Design review of a nanobody against Lysinibacillus protein gp9

The target is protein gp9 from Lysinibacillus, and the sequence used here may be one domain of it.

Target sequence: MVKPIPLHLLIHTVVYHEYDPNSPFQDFYKAPVSIEFVRMEPSNKLITNSNGESVTSKATLFVDATFSNPIPSFIEKSKIVFEGKEYYVHVIDTLYTMINTPHHWELIL

Starting nanobody (VHH): QVQLVESGGRLVQTGGSLRLSCAASGDTFGIRLVGWFRQAPGKEREFVAAIRWGSDRTYYADSVAGRFTISRDNAKNTVALQMNSLKPEDTAIYYCAALRRVGDSHLLVYWGQGTQVTVSS

The site on gp9 brings together helical Leu7 and His8, strand residues His12, Thr13, Glu36, Phe37 and Phe82, and loop residues Leu10, Ile11, Thr66 to Asn69 and Glu83. Numbering is sequential along each chain and follows no antibody scheme.

In the starting design, the binder's Leu33, Leu99 and Leu107 gather around target Phe37, and its Arg32 forms a salt bridge with target Glu36. CDR3 pairs with the target backbone at Ile11 and Thr13, while CDR2 meets the loop around target Phe67. The binder's own Phe37, along with framework residues Phe47 and Trp111, rests against the helix. Every structure and outcome here is a computed prediction, with nothing measured in the lab. Each mutant is compared with the baseline, the best design up to that point.

1. L33P/Y59S/L99F/L107F is predicted to bind far worse than the starting design, which remains the baseline. It replaces all the leucines around target Phe37, as well as the CDR2 tyrosine lying against target Thr66 and Phe67. The mutant has no reliable modelled position on the target. Reshaping so much nonpolar surface probably spoils the fit, but no single change can be blamed.

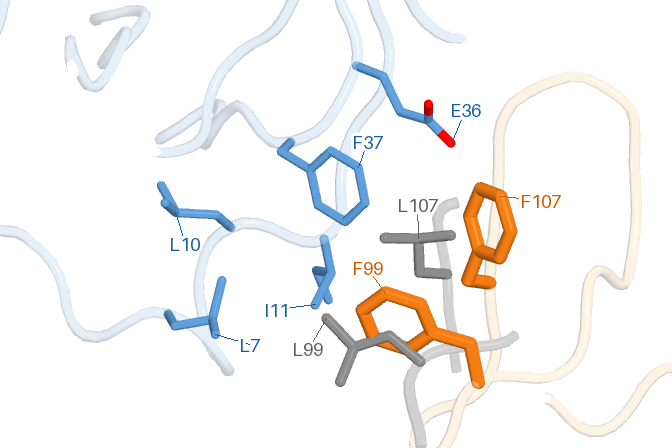
L107F and L99F laid onto the baseline pose, with old side chains gray, new ones orange, and target Leu7, Ile11 and Phe37 among the residues in blue. These views use one predicted model apiece and draw its polar contacts as dashes; the description keeps to bonds found in a majority of the models.

2. With V109A, predicted binding is greatly reduced. Val109 in CDR3 only grazes target His8 and Ile11, yet the alanine version cannot be placed with confidence. Such light contacts do not explain the loss. The branched side chain may help hold CDR3 in shape, a job a methyl group would do poorly.

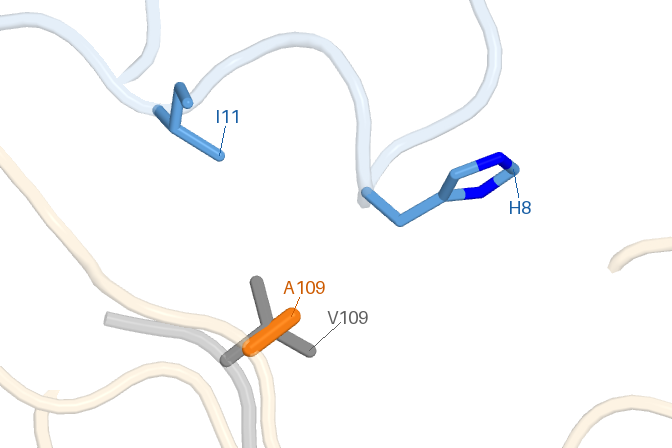
V109A beside target His8 and Ile11.

3. L33F/Y59W/L99I/L107N is computed to be highly unfavorable, and no dependable complex emerges. Larger rings replace side chains that lie against target Leu7 and Phe37 (binder position 33) and Thr66 and Phe67 (position 59). In CDR3, isoleucine shifts a branch point and asparagine brings a polar amide to a hydrophobic contact. Crowding and polarity are both plausible causes, and this mutant cannot separate them.

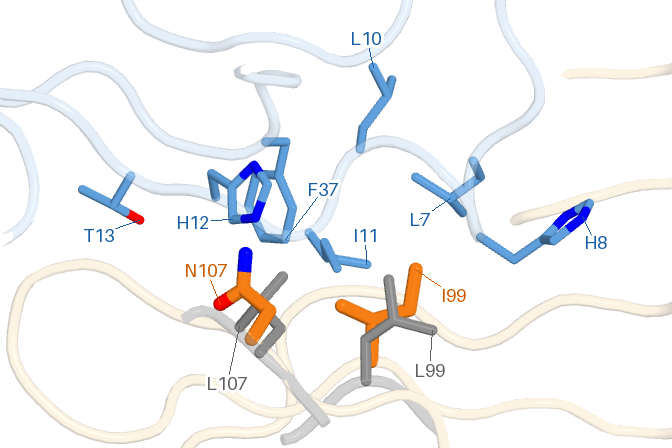
L107N and L99I near target Leu7, Ile11, Thr13 and Phe37.

4. L107F alone is predicted to bind much worse. Leu107 in CDR3 forms a main-chain hydrogen bond with target Ile11 and fits its side chain against target Ile11 and Phe37. With phenylalanine, the binding arrangement becomes uncertain. Since both residues are hydrophobic, shape seems to matter: a backbone held this close to the target may leave little room for a rigid ring.

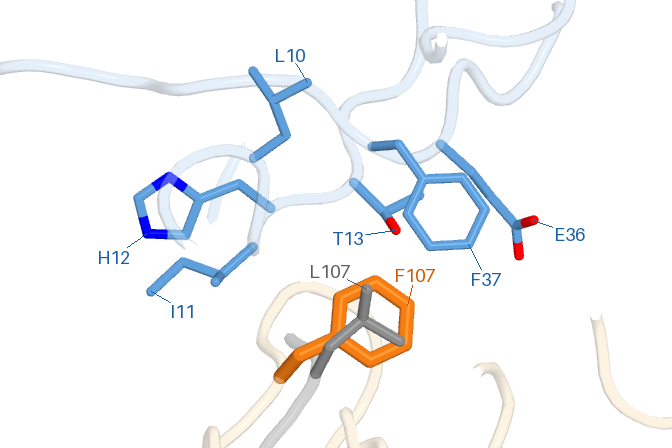
L107F with the target's Leu10 to Thr13 segment, Glu36 and Phe37.

5. L107P sharply reduces predicted binding and leaves no trustworthy pose. Proline lacks the amide hydrogen used in backbone pairing, restricts the chain's angles and reaches less far than leucine. It could therefore disturb both the hydrogen bond to target Ile11 and the contact with target Phe37.

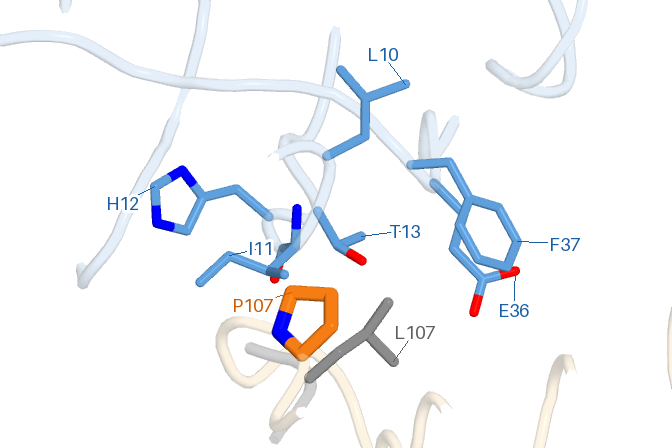
L107P overlaid on the baseline pose, near target Ile11, Thr13 and Phe37.

6. L99P is computed to be strongly unfavorable. Leu99, near the start of CDR3, leans on target Phe37, and the proline mutant finds no well-defined placement. The ring probably removes useful nonpolar reach and may also redirect the loop that carries binder residues 105 to 107 to the target.

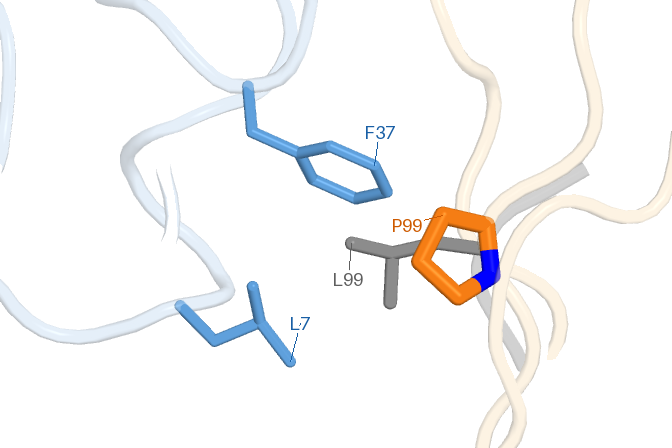
L99P beside target Leu7 and Phe37.

7. The L33K mutant is predicted to bind far worse, so the starting design is still the baseline. Leu33 in CDR1 sits against target Leu7 and Phe37, neither of which can compensate a charge. The mutant's contacts are too uncertain to read, but burying an ammonium group in that patch is likely to be costly.

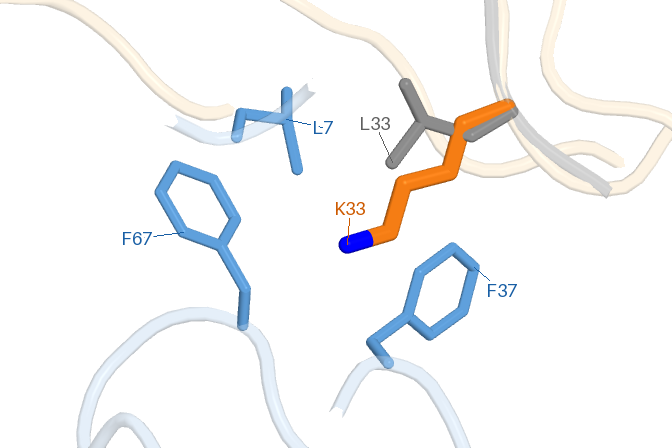
L33K superimposed on the baseline pose, with target Leu7, Phe37 and Phe67.

8. With R57Y, predicted binding is improved, and this mutant becomes the baseline. Arg57 in CDR2 only brushes target Thr66, and the tyrosine makes no lasting contact, so direct packing does not explain the gain. Nearby, binder Arg52 gives up its hydrogen bond to the backbone of target Phe67 and instead lies against target Asn69 and hydrogen-bonds to it. Removing a neighboring positive charge may help CDR2 settle.

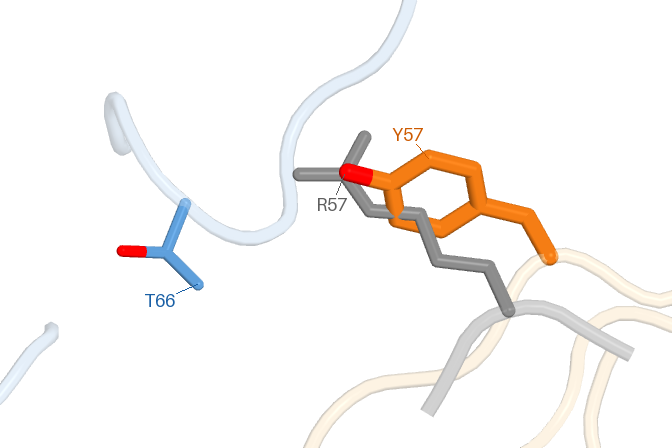
R57Y beside target Thr66.

9. D104N is predicted to bind worse and is not kept. Both aspartate and asparagine at this CDR3 position make only glancing contact with target Thr13, so the contacts offer no explanation. The side chains are nearly the same size, which suggests that the carboxylate matters, perhaps to the conformation of the loop.

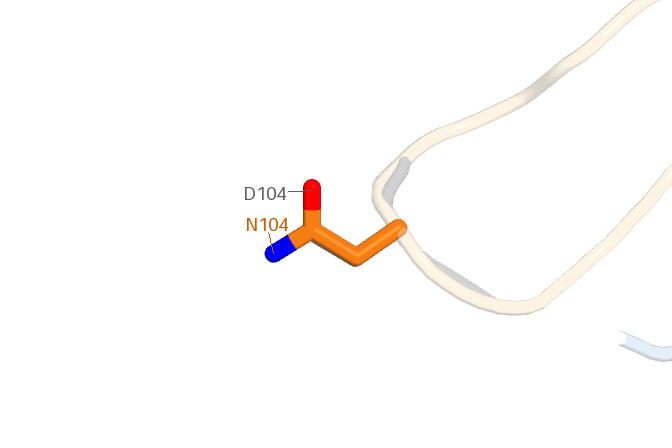
D104N, with no target residue close enough to be drawn.

10. For L33T, predicted binding is much reduced, and the complex is no longer modelled with confidence. Threonine is shorter than leucine, branches next to the backbone and carries a hydroxyl. Taken with L33K, this suggests that target Leu7 and Phe37 favor a nonpolar partner with leucine's reach.

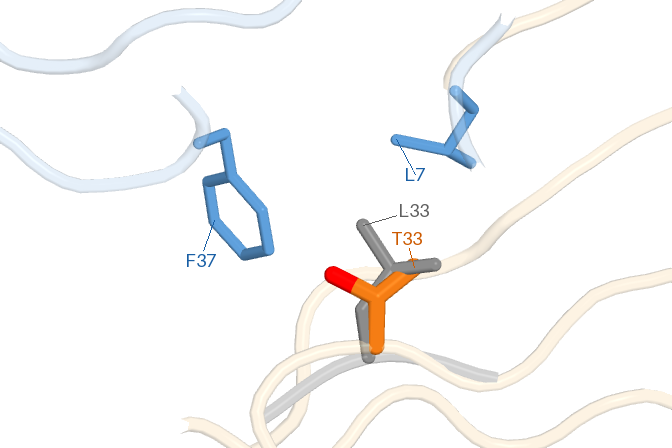
L33T laid onto the baseline pose, next to target Leu7 and Phe37.

11. R52S is computed to be unfavorable. In the baseline, Arg52 extends from CDR2 to pack against target Asn69 and hydrogen-bond with it, whereas Ser52 has no consistent contact. Serine can form hydrogen bonds too, but it appears too short to span the distance to this target loop.

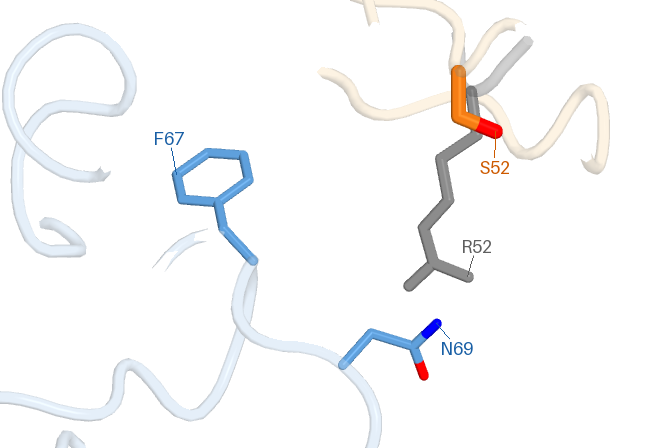
R52S with target Phe67 and Asn69.

12. R32L/Y59R/L99N/H106D is predicted to bind far worse, with no credible pose. It removes the charge paired with target Glu36 and the ring against target Thr66 and Phe67. It also puts an amide where Leu99 now touches target Leu7 and Phe37, and an acid where His106 hydrogen-bonds to target Glu83, inviting repulsion. Any of these could contribute.

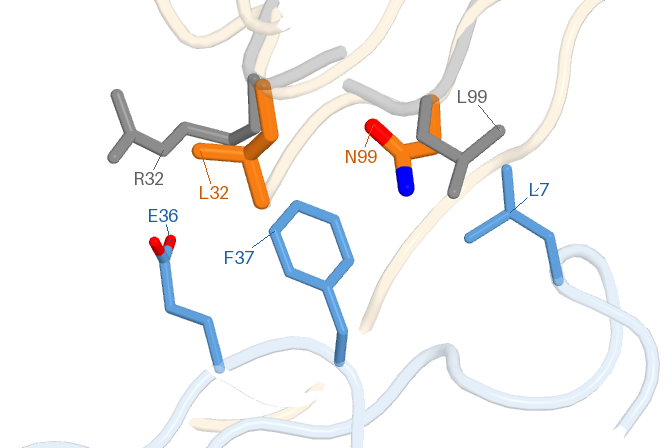
L99N and R32L overlaid on the baseline pose, with target Leu7, Glu36 and Phe37.

13. R32Y/L33Y/L99I/D104R greatly reduces predicted binding, leaving the R57Y design as the baseline. Tyrosine cannot reproduce the salt bridge from Arg32 to target Glu36, and the changes at binder positions 33 and 99 reshape the surface facing target Leu7 and Phe37. The charge at 104, near target Thr13, is also reversed. The mutant cannot be placed reliably, and the share of each change is unknown.

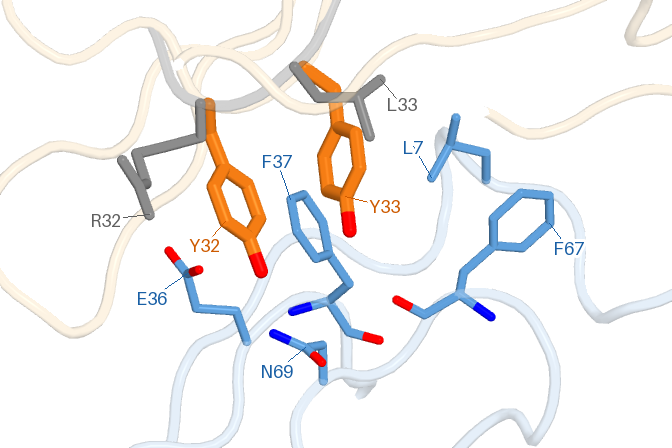
R32Y and L33Y set on the baseline pose, near target Leu7, Glu36, Phe37 and Phe67.

14. L99F alone is predicted to bind better and joins R57Y in the baseline. Phe99 keeps the leucine's contacts with target Leu7 and Phe37 and extends to His8, while binder Ser105 gains a hydrogen bond to the backbone of target Glu83. The broader ring probably fills spare room beside the helix. This change is also part of mutant 1, which shows how a poor combination can conceal a useful substitution.

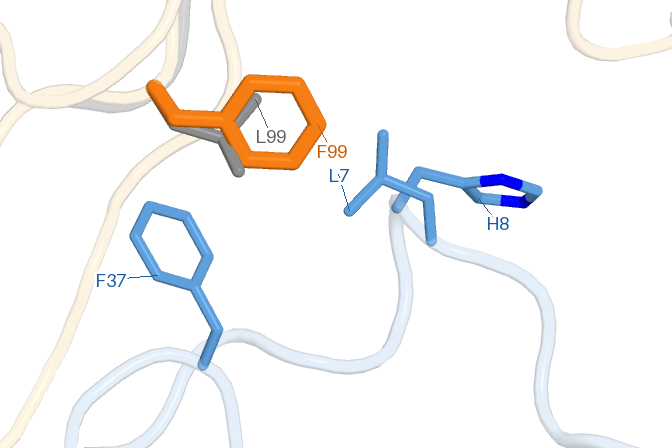
L99F among target Leu7, His8 and Phe37.

15. H106L is computed to be very unfavorable. His106 in CDR3 lies against target His12, Phe82 and Glu83 and hydrogen-bonds to Glu83. Leucine contacts target Ile11 instead, and the bond from binder Ser105 to the Glu83 backbone disappears too. In this baseline, the new nonpolar contact apparently cannot make up for the lost polar ones.

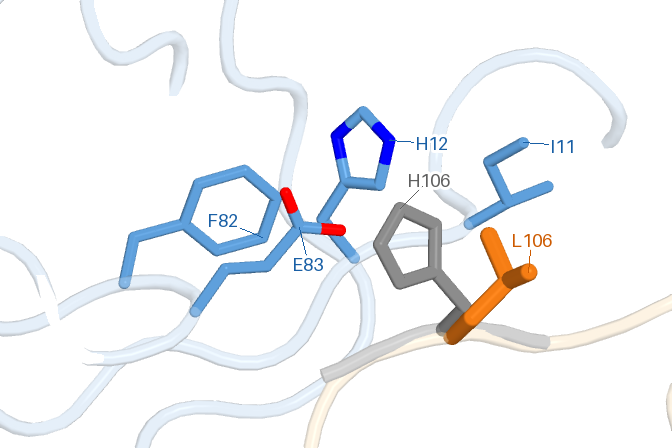
H106L with target Ile11, His12, Phe82 and Glu83.

16. F99Y/D104P/H106G/V109A is predicted to bind much worse. Tyr99 retains the phenylalanine's partners and Pro104 still skims target Thr13, but Gly106 only grazes target Ile11 and Ala109 has no stable contact. Binder Phe47 leaves target Leu7 and Ser105 loses its bond to target Glu83, although Arg52 regains the backbone of target Phe67. Trimming positions 106 and 109 is a plausible cause, given mutants 2 and 15, but is not isolated here.

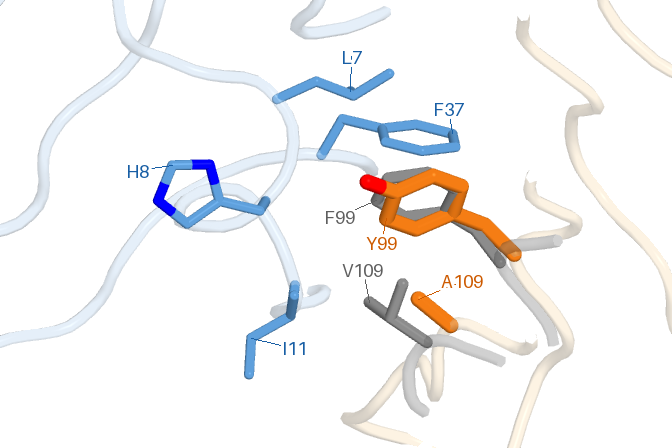
F99Y and V109A near target Leu7, His8, Ile11 and Phe37.

17. With G30S, predicted binding is essentially unchanged, and the baseline stays as it is. Neither glycine nor serine at this CDR1 position engages the target in a sustained way. A small polar side chain seems to be tolerated here without adding anything.

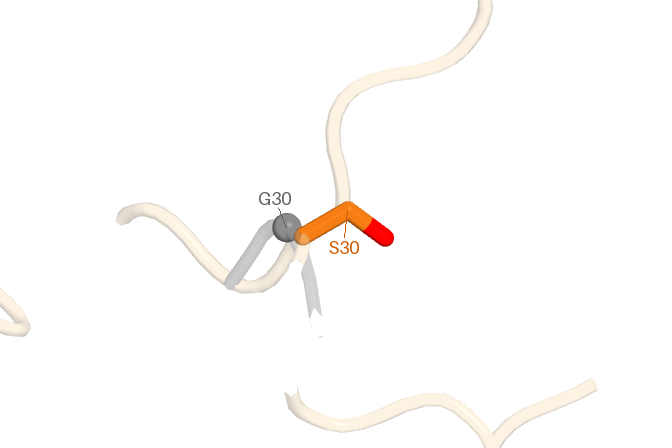
G30S, with no target residue near enough to appear.

18. G30S/Y57N/G103S/H106L is computed to be favorable and becomes the baseline. Binder positions 30, 57 and 103 have no persistent target contact before or after. Leu106 again trades target His12, Phe82 and Glu83 for Ile11, and Ser105 again loses its bond to Glu83. This time, however, binder Arg101 hydrogen-bonds to target Thr13 and lies against Glu36, and binder Arg52 recovers the backbone of target Phe67. These gains may reflect loop adjustments that outweigh the loss of the histidine. The credit belongs to the combination, since Y57N and G103S are never tested alone.

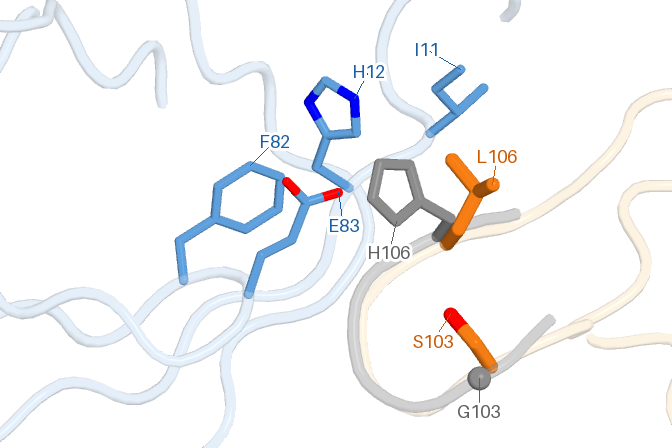
H106L and G103S with target Ile11, His12, Phe82 and Glu83.

19. R32D is predicted to bind far worse and is dropped. Arg32 in CDR1 pairs with target Glu36 and rests on target Phe37, while the aspartate mutant yields no convincing complex. A short acidic side chain would be expected to lose that packing and turn an attraction into a repulsion.

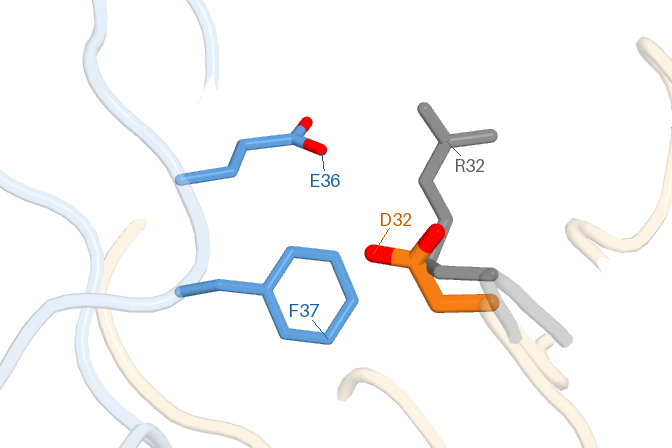
R32D beside target Glu36 and Phe37.

The best design overall is mutant 18, which carries G30S/R57N/L99F/G103S/H106L relative to the start. It is predicted to bind far better than the starting nanobody, and its interface is modelled with confidence.

Final sequence: QVQLVESGGRLVQTGGSLRLSCAASGDTFSIRLVGWFRQAPGKEREFVAAIRWGSDNTYYADSVAGRFTISRDNAKNTVALQMNSLKPEDTAIYYCAAFRRVSDSLLLVYWGQGTQVTVSS

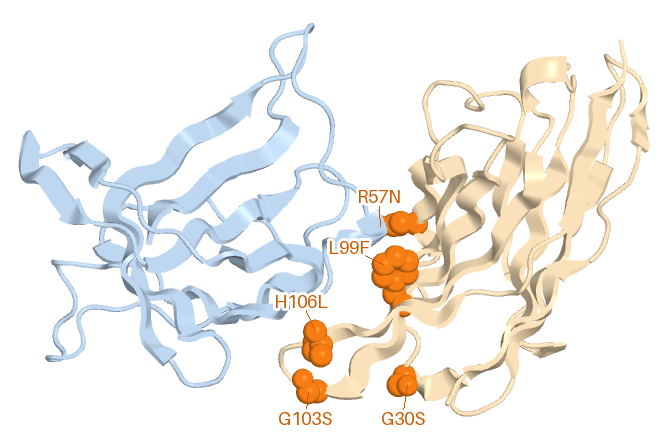
The whole final complex, with the target pale blue, the binder pale orange and side chains that differ from the start as orange spheres.

The predictions favor a closely fitted hydrophobic center over target Leu7, His8, Ile11 and Phe37. On the binder, that means leucine at 33 and 107 and phenylalanine at 99, with the backbone of Ser105 and Leu107 paired to target Thr13 and Ile11. The binder's Phe37, Phe47 and Tyr59 extend this surface across target Leu7, Thr66 and Phe67, though none is tested alone.

Around that center, they favor long, basic side chains. Binder Arg32 and Arg101 both form salt bridges with target Glu36 in the final model, and Arg52 reaches the loop containing target Phe67 and Asn69. Binder position 106 depends on context: histidine suits target Glu83, and leucine succeeds only in the combination where Arg101 engages. Position 57 needs no target contact, and the better designs carry an uncharged residue there.

The binder changes computed to be worth avoiding are lysine or threonine at 33, proline at 99 or 107, phenylalanine at 107, an acid at 32 and a short side chain at 52. The predictions also favor keeping Val109 and, less strongly, Asp104, even though both make little contact with the target.